Shaping a minibinder against CSON000442

The surface this binder covers on CSON000442, a protein from the biting midge Culicoides sonorensis, is built from helices and their neighbouring loops. It mixes nonpolar side chains, including leucine, valine and isoleucine, with tyrosine, small polar residues and charged ones such as lysine, arginine and aspartate. The binder is a helical miniprotein of 66 residues.

Target sequence: MGYDSFKQISMSEESFEQLAGVLRSKCMRVLKIKPEIPLAIADGELDENNRDAKCYVQCIMETLKIMDKKGKITYLKSIQDTYIPDDWKESFGNAYKMCVGVANNAKQSDKCESAYIWWKCYYDNNPDYFFP

Starting binder sequence: QDEEEEEMYDLIYMAPSILKDMKESTDPEEREDNMKIILFLLKQLVKKFPDNPVVKRAVIEILSSV

Folding the sequences together gives this model.
């Protein structure tokens, strides 16, 4: 009862990898970017002068509804609690929640630049950093 | 209890929003990618709330719209 029930509720790393793969594939195709960009971002490398990389982060955020079409960033507890593996859930959630305010308060009208502000905050404040 | 209901309603809101994006796209590959994301989200929603009638109705409505 308990072990099987927890397994059914918790997101496994394999399930998260499937979701991440779909998100990555979609955003590379929509933006016509090469896999070097998502690979670098996954390693924590995002050149602030690389607009394609910033727009990739924006695409991931908008696809998951973290950012709306007008560029407003919203904390969605469901992202943290349902789709993030248990080992990463707390550190991800803390950074995500904090950085919503940071990015929105910057009042950046360009969605890709706003996504970069969020990403930089998230990277700097998540000791268990990961990104699709 | 209240946190679980908030999470449930966040998920129910999220899937229709992605479905709307899928229906507005004219690119067949983008539509397929959005479909995969929707199906993944619905599977997690059903797993998290297996006997919830609001969830069951929302899933049926979303799947009927696809």
């Amino acid at each position: 009862m308990g072990y099987d029930s927890f397994k059914q509720i918790s997101m496994s790393e394999e399930s998260f990898e499937q979701l991440a793969g779909v998100l990555r594939s979609k955003c590379m195709r929509v933006l016509k970017i090469k896999p070097e960009i998502p690979l670098a971002i996954a390693d924590g490398e995002l050149d602030e002068n690389n607009r394609d990389a910033k727009c990739y982060v924006q695409c991931i955020m908008e696809t998951l509804k973290i950012m709306d079409k007008k560029g407003k960033i919203t904390y969605l507890k469901s992202i943290q609690d349902t789709y993030i593996p248990d080992d990463w859930k707390e550190s991800f959630g803390n950074a995500y929640k904090m950085c919503v305010g940071v990015a929105n308060n910057a009042k950046q009208s360009d969605k890709c630049e706003s996504a970069y502000i969020w990403w930089k905050c998230y990277y700097d404040n998540n000791p268990d950093y990961f990104f699709p | 209890q209240d946190e679980e209901e908030e999470e449930m309603y966040d998920l129910i809101y999220m899937a229709p929003s992605i479905l709307k994006d899928m229906k507005e796209s004219t690119d067949p590959e983008e539509r397929e990618d959005n479909m995969k994301i929707i199906l993944f989200l619905l599977k997690q929603l059903v797993k998290k709330f297996p006997d919830n009638p609001v969830v069951k109705r929302a899933v049926i409505e979303i799947l009927s719209s696809v």

All structures and effects on binding described here come from computation, not from experiment. Each variant is compared with the parent, meaning the best design so far, and its mutations are carried forward only if it improves on that parent. The first parent is the starting design, which the model cannot place on the target with confidence.

The first variant carries Ile37Glu, in the binder's second helix, and is expected to be a weaker binder. It trades a branched hydrocarbon for a negative charge, which is generally costly to bury. Neither design has a reliable placement, however, so no particular contact explains the result. Ile37 stays.

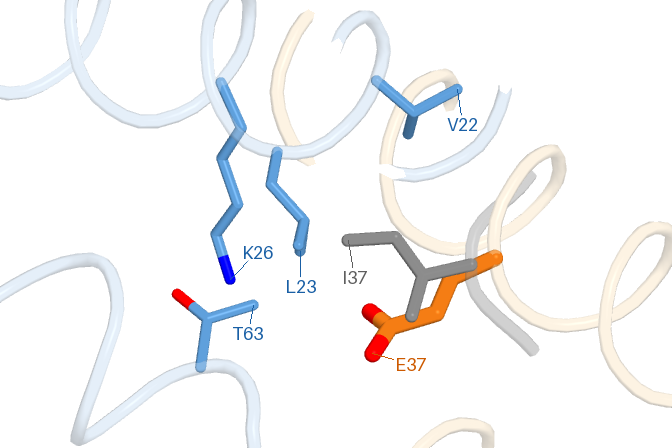
Ile37Glu is shown with the old side chain in gray, the new one in orange, and target residues Val22, Leu23, Lys26 and Thr63 in blue. The close-ups each come from a single predicted structure, whose polar contacts are dashed; the discussion ignores those that don't recur across predictions.

Glu30Arg and Leu41Tyr, both in the second helix, together make the design less likely to bind, by the model. One reverses a charge, and the other replaces a compact nonpolar side chain with a larger aromatic one. The binder's position remains uncertain, and the effects cannot be separated. Both mutations are dropped.

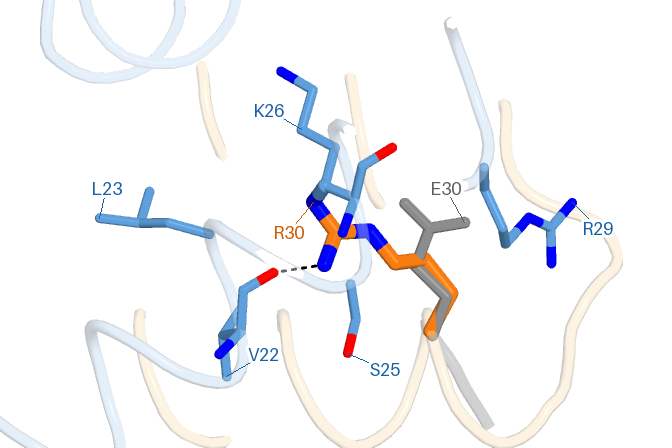
Glu30Arg is shown near target Val22, Lys26 and Arg29, with the old binder laid onto the new pose.

With Glu7Asp, in the first helix, the design is expected to bind about as well as before. The side chain keeps its charge and shortens by a carbon. There is still no dependable interface to inspect, and the parent is unchanged.

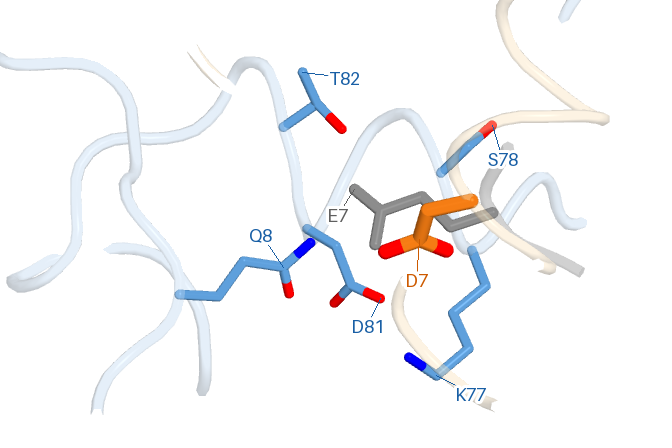
Glu7Asp is shown with target Gln8, Lys77, Ser78, Asp81 and Thr82.

Combining Lys36Arg and Gln44Met in the second helix leaves the design about as likely to bind, by the model. This variant does settle into a defined position, with Arg36 against target Val22 and Met44 against target Ser15, Thr82 and Tyr83. These plausible contacts bring no clear advantage, so neither mutation is kept.

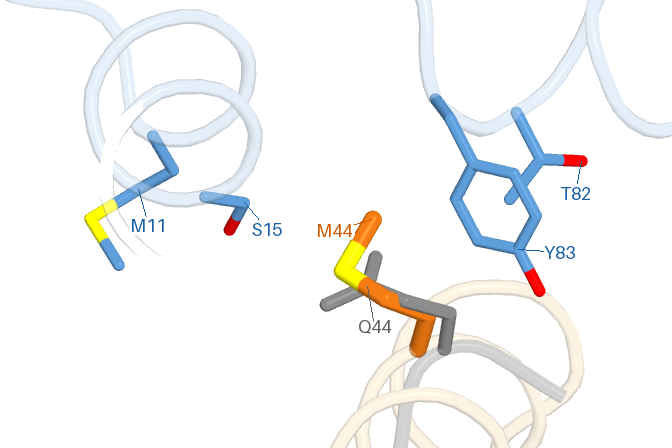
Gln44Met is shown with target Met11, Ser15, Thr82 and Tyr83.

The next variant pairs Met14Ile in the first helix with Glu29Gln in the second, and it is expected to be a stronger binder. Unlike its parent, it has a well-defined placement. Ile14 rests on target Leu76, while Gln29 lies against target Arg29 and hydrogen bonds to it through the binder's backbone. A less flexible nonpolar side chain may suit the leucine, but either mutation could be responsible. Both pass into the new parent.

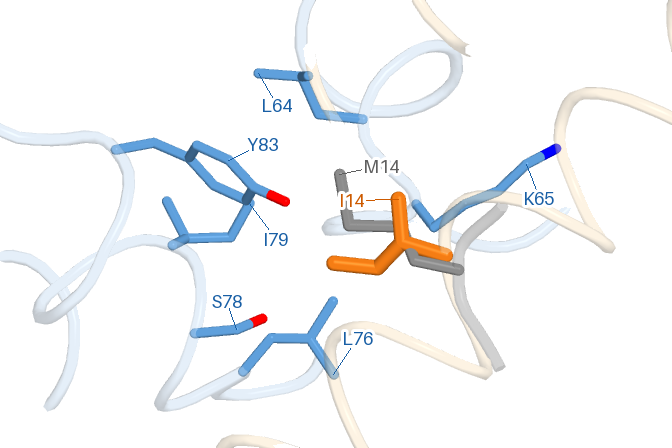
Met14Ile is shown with target Leu64, Lys65, Leu76 and Ile79.

Glu30Asp, in the second helix, makes the design more likely to bind, by the model. The glutamate only grazes target Lys26, Arg29 and Val30, whereas the aspartate forms salt bridges with Lys26 and Arg29. Since the charge is the same, the gain probably comes from geometry: the shorter side chain seems to hold its carboxylate where the target's positive groups can reach it. Asp30 is carried forward.

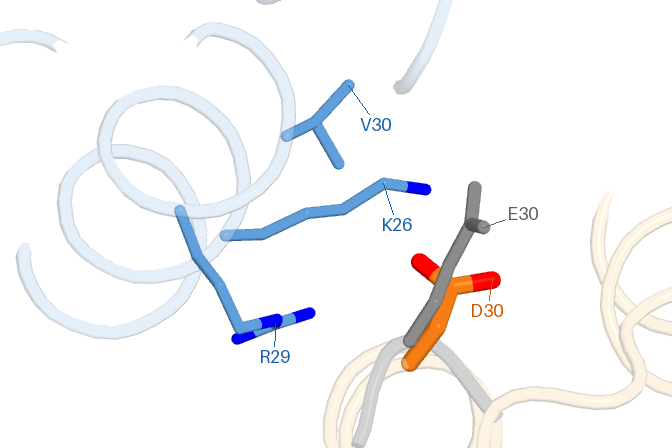
Glu30Asp is shown with target Lys26, Arg29 and Val30.

Asp33Thr and Ile37Gln, a turn apart on the second helix, give a variant expected to be a much weaker binder. In the parent, Asp33 touches target Lys26 and forms a salt bridge with target Arg29, and Ile37 nestles against target Leu19, Val22 and Leu23. The variant can no longer be placed reliably. Removing a paired charge and putting a polar amide on a nonpolar patch are both plausible causes, though their shares are unknown. The parent stands.

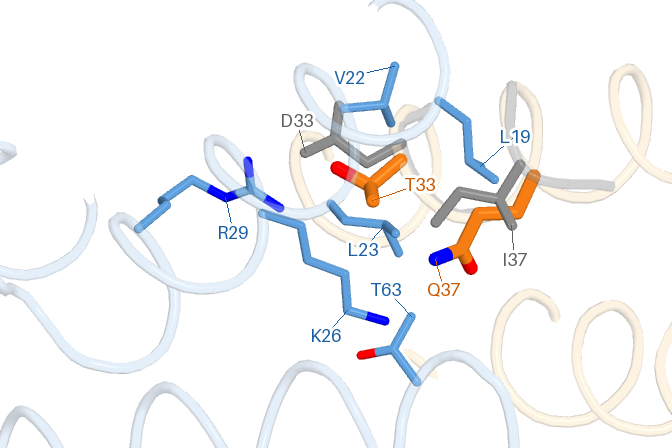
Ile37Gln and Asp33Thr are shown near target Leu19, Val22, Leu23, Lys26 and Arg29, with the variant laid onto the earlier design's pose.

With Asp10Lys in the first helix and Asn34Ser in the second, predicted binding is about the same. Asp10 lies against target Leu76 and Ser78 and hydrogen bonds to the backbone of target Lys77 and Ser78, while Lys10 merely brushes that region. Ser34 gives up the asparagine's hydrogen bond to target Lys26, and binder Ile14 loses its packing. New contacts from binder Phe40 to target Glu14, and from binder Leu42 and Lys43 to target Phe6, may offset these losses. Neither mutation is kept.

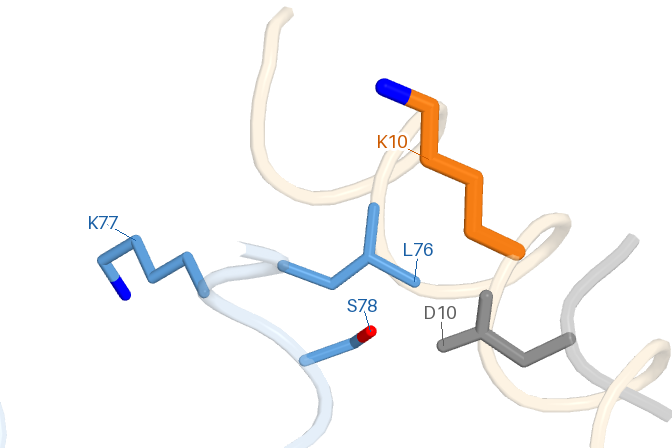
Asp10Lys is shown with target Leu76, Lys77 and Ser78.

Asn34Phe on its own is expected to yield a stronger binder. The hydrogen bond to target Lys26 gives way to packing against the same residue. Lysine has a long hydrocarbon stem beneath its charged tip, and an aromatic ring may cover it well. Contacts also change elsewhere, with binder Glu7 reaching target Ser78 and binder Ile14 leaving target Ile79, so the benefit may not be wholly local. Phe34 joins the parent.

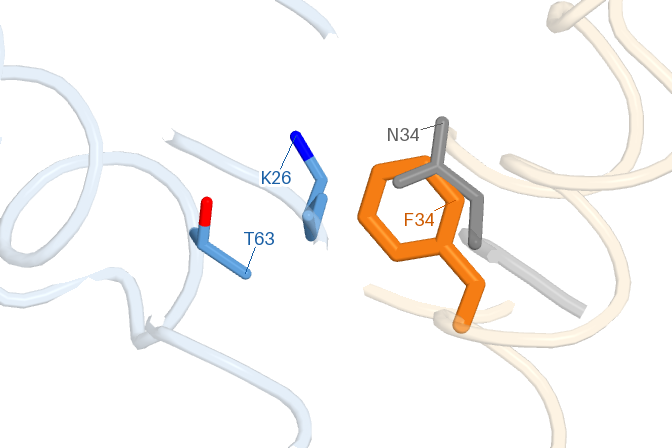
Asn34Phe is shown with target Lys26 and Thr63.

The adjacent second-helix mutations Phe40Leu and Leu41Met make the design more likely to bind, by the model. Phe40 contacts target Glu14, Leu19 and Tyr83, whereas the smaller Leu40 sits on target Gln18 and Leu19. Met41 keeps the leucine's packing against target Tyr83 and adds a hydrogen bond to it from the binder's backbone.

The whole binder also shifts. Its Leu11 meets target Tyr83, its Ile14 regains target Ile79, and its Gln44 hydrogen bonds to the backbone of target Ile9, while contacts with target Phe6 and between binder Glu3 and target Lys77 disappear. The pair may let the helices seat better, though neither mutation can be credited alone. Both are carried forward.

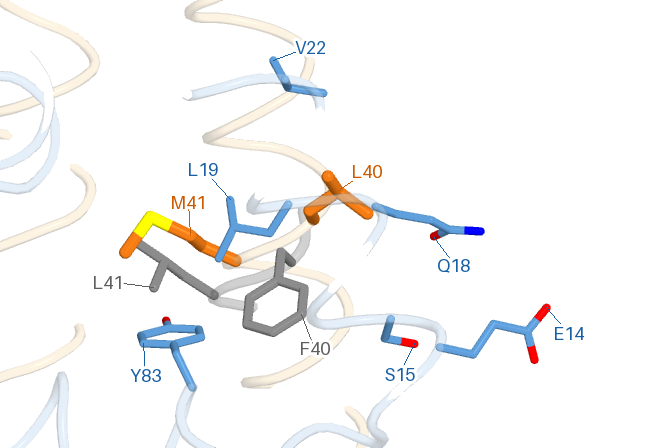
Phe40Leu and Leu41Met are shown with target Glu14, Gln18, Leu19 and Tyr83.

A variant with Glu7Ile in the first helix and Met41Ile in the second is expected to be a weaker binder. Ile7 removes a negative charge close to target Asp81 but sacrifices a hydrogen bond to target Thr82. Ile41 still touches target Tyr83, without the backbone hydrogen bond. Binder Ile14 also loses target Ile79, and binder Lys48 loses its hydrogen bond to target Thr82. This comparison alone cannot say which mutation is costly, and both are discarded.

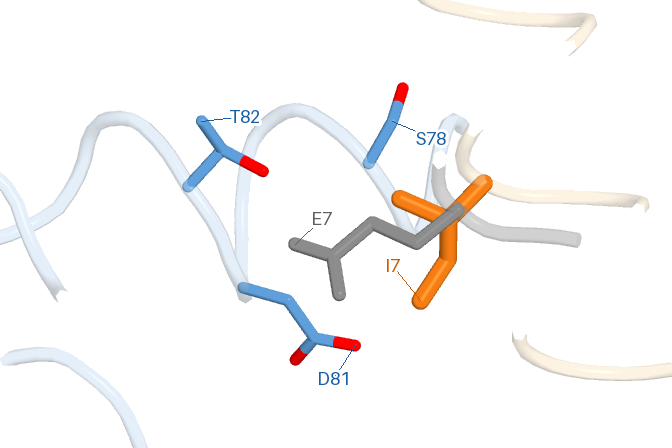
Glu7Ile is shown with target Ser78, Asp81 and Thr82.

Ile14Thr, in the first helix, leaves the design less likely to bind, by the model. Isoleucine lies against the nonpolar target Ile79, while the smaller, more polar threonine contacts target Lys65 instead. The hydrogen bond from binder Gln44 to the backbone of target Ile9 is lost too. Position 14 appears to benefit from a nonpolar side chain that fits against Ile79, and the parent keeps its isoleucine.

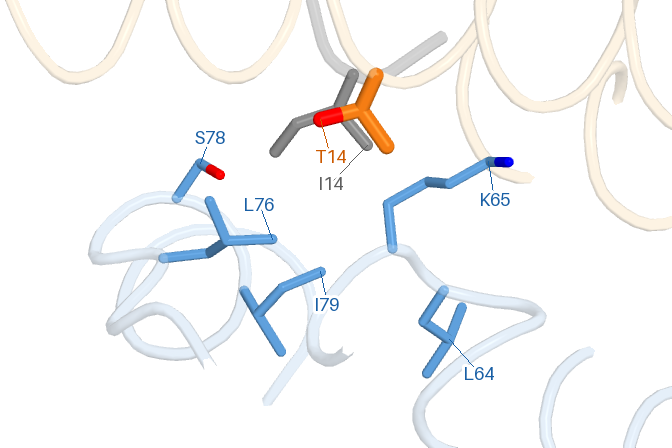
Ile14Thr is shown with target Leu64, Lys65, Leu76 and Ile79.

When Met41Ile is paired with Lys48Leu, further along the second helix, a weaker binder is expected. Position 41 again loses its backbone hydrogen bond to target Tyr83. Lys48 hydrogen bonds to target Thr82 and the backbone of target Asp81, which a leucine side chain cannot do, and Leu48 instead leans on target Ile9 and Thr82. Binder Gln44 gains a hydrogen bond to the backbone of target Thr82, apparently too little to compensate. Neither mutation is retained.

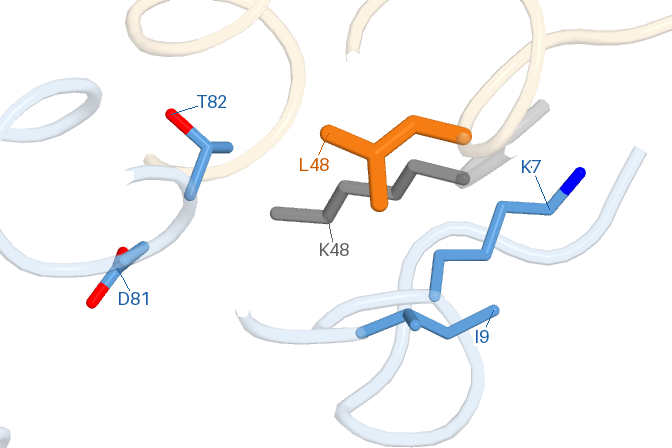
Lys48Leu is shown with target Lys7, Ile9, Asp81 and Thr82.

Tested alone, Glu7Ile leaves the design about as likely to bind as the parent, by the model. Ile7 touches target Ser78 and Asp81, and relief from charge repulsion may balance the lost hydrogen bond to target Thr82. Binder Glu3 makes its own trade, gaining a salt bridge with target Lys77 while approaching the like charge of Asp81. Glu7 stays, and this neutral result points to Met41Ile as the likelier liability when the two were combined.

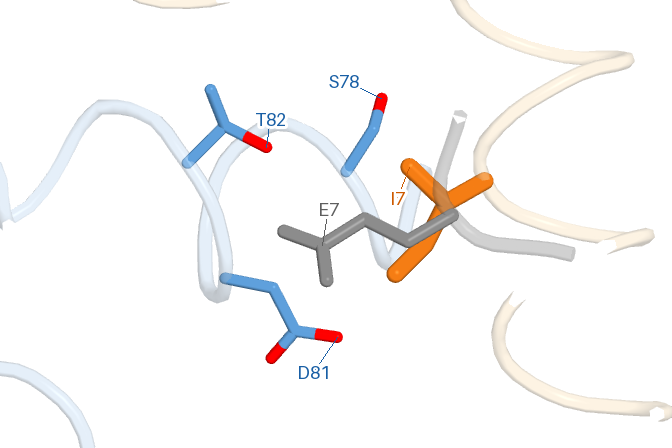
Glu7Ile is shown beside target Ser78, Asp81 and Thr82.

The Met41Trp variant is expected to be a far weaker binder. The contacts do not explain this: tryptophan keeps the packing and backbone hydrogen bond with target Tyr83, adds further hydrogen bonding to it, and reaches target Ile79. Its large, rigid ring system may crowd a space that flexible methionine fits comfortably. A richer set of contacts need not mean a better design, and Met41 remains.

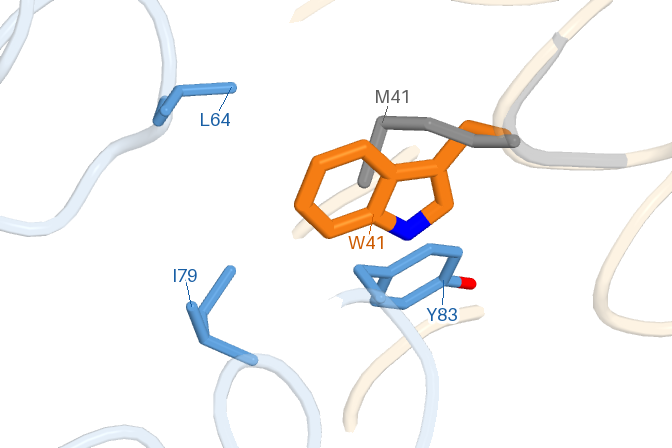
Met41Trp is shown with target Leu64, Ile79 and Tyr83.

Gln1Ser, at the binder's N-terminus, and Leu11Ala, in the first helix, together make binding more likely, by the model. Position 1 has no lasting contact with the target in either form. Leu11 presses on target Ser78, Thr82 and Tyr83, whereas Ala11 hydrogen bonds to Ser78 through its own backbone. Elsewhere, binder Lys47 gains a backbone-to-backbone hydrogen bond with target Ile9, although binder Lys48 loses its bond to target Thr82 and nears the positive target Lys89.

A smaller side chain at position 11 may let the helix settle closer. That makes it the more plausible contributor, but it is not tested alone. Both mutations enter the parent.

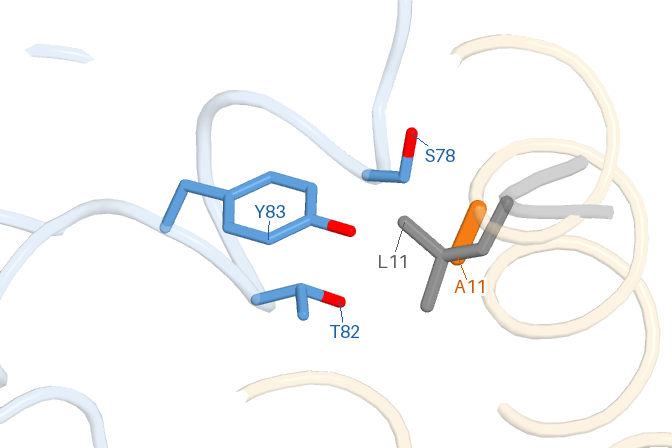
Leu11Ala is shown with target Ser78, Thr82 and Tyr83.

Met41Ile by itself is expected to give a weaker binder. As before, packing against target Tyr83 survives and the backbone hydrogen bond does not, and here binder Pro50 also loses contact with target Gln8. That bond cannot be the whole story at position 41, because tryptophan retains it and fares badly. Shape offers an inference that fits both: slender, unbranched methionine may adapt to this site better than a branched or bulky residue. The parent is unchanged.

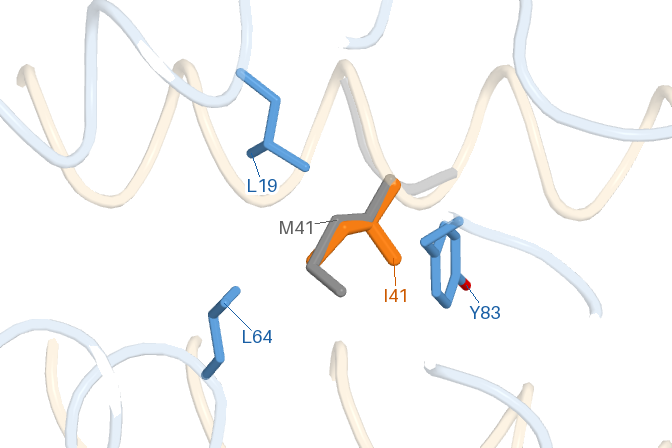
Met41Ile is shown with target Leu19, Leu64 and Tyr83.

Asp10Glu, in the first helix, makes no clear difference to predicted binding. Aspartate already touches target Ser78 and hydrogen bonds to the backbone of target Lys77. The longer glutamate adds hydrogen bonding to Ser78 and contact with target Leu76, but binder Ile14 loses its own contact with that leucine. The changes may cancel, and Asp10 stays.

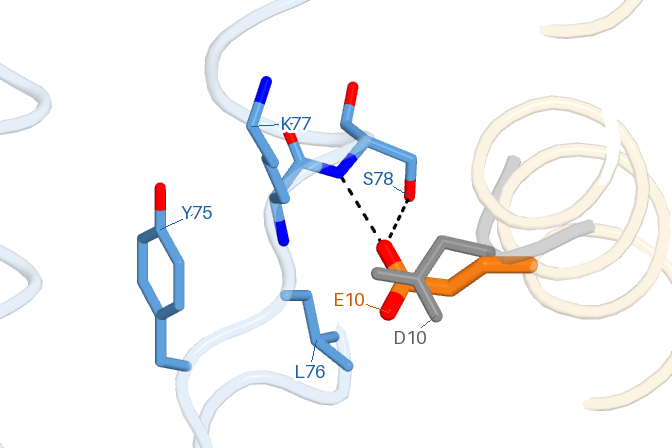
Asp10Glu is shown with target Tyr75, Leu76, Lys77 and Ser78.

With Gln29Trp and Leu45Trp, toward opposite ends of the second helix, the design is much less likely to bind, by the model. Trp29 stays against target Arg29 and hydrogen bonds to it through the binder's backbone. Trp45 hydrogen bonds to target Tyr83, which Leu45 hardly reaches. Meanwhile, binder Met41 loses its backbone bond to Tyr83, and binder Lys47 loses both its packing and its backbone bond with target Ile9. These losses lie near position 45 and suggest crowding there, though Trp29 may contribute. Neither mutation is kept.

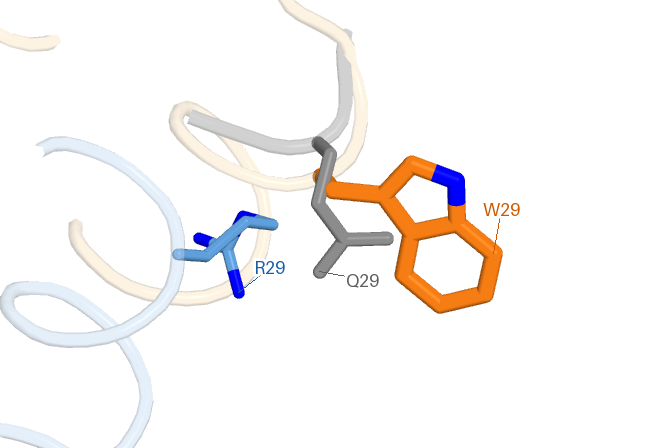
Gln29Trp is shown with target Arg29.

The best design overall is therefore the parent carrying Gln1Ser, Leu11Ala, Met14Ile, Glu29Gln, Glu30Asp, Asn34Phe, Phe40Leu and Leu41Met. It is expected to be a far stronger binder than the starting design, and its interface is predicted with confidence.

Final binder sequence: SDEEEEEMYDAIYIAPSILKDMKESTDPQDREDFMKIILLMLKQLVKKFPDNPVVKRAVIEILSSV

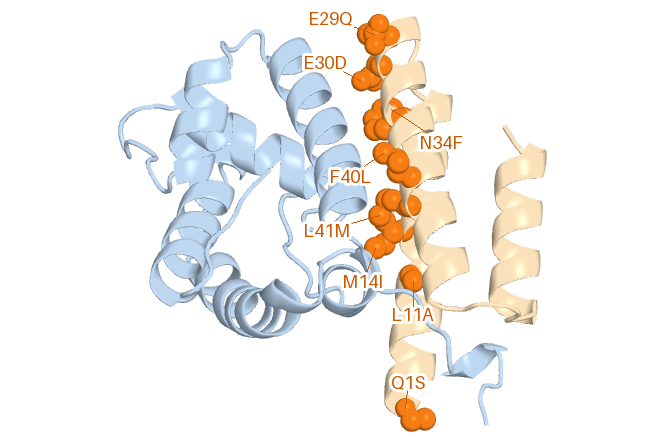
The whole final complex is shown with the target in pale blue, the binder in pale orange, and the side chains that differ from the start as orange spheres.

Against this target, the predictions favor a second helix with a nonpolar middle. Binder Ile37 and Leu40 cover the patch around target Leu19, Val22 and Leu23, and a flexible Met41 meets target Tyr83. Near target Lys26 and Arg29, they favor short acidic side chains at binder positions 30 and 33, which both pair with Arg29 in the final complex, and an aromatic ring at position 34 against the lysine. At the helix's other end, binder Gln44 and Lys47 hydrogen bond to the backbone of target Ile9, and binder Lys48 to that of target Asp81.

On the first helix, the predictions favor a nonpolar isoleucine at position 14, against target Leu76 and Ile79, and probably a small residue at position 11. Binder positions 7 and 10 tolerate the substitutions tried. The changes to avoid are polar or charged residues at binder positions 14 and 37, isoleucine or tryptophan at position 41 and, less certainly, loss of the acid at position 33 or added bulk at position 45. Around target Tyr83 in particular, the predictions favor a side chain that fits over a larger one that makes more contacts.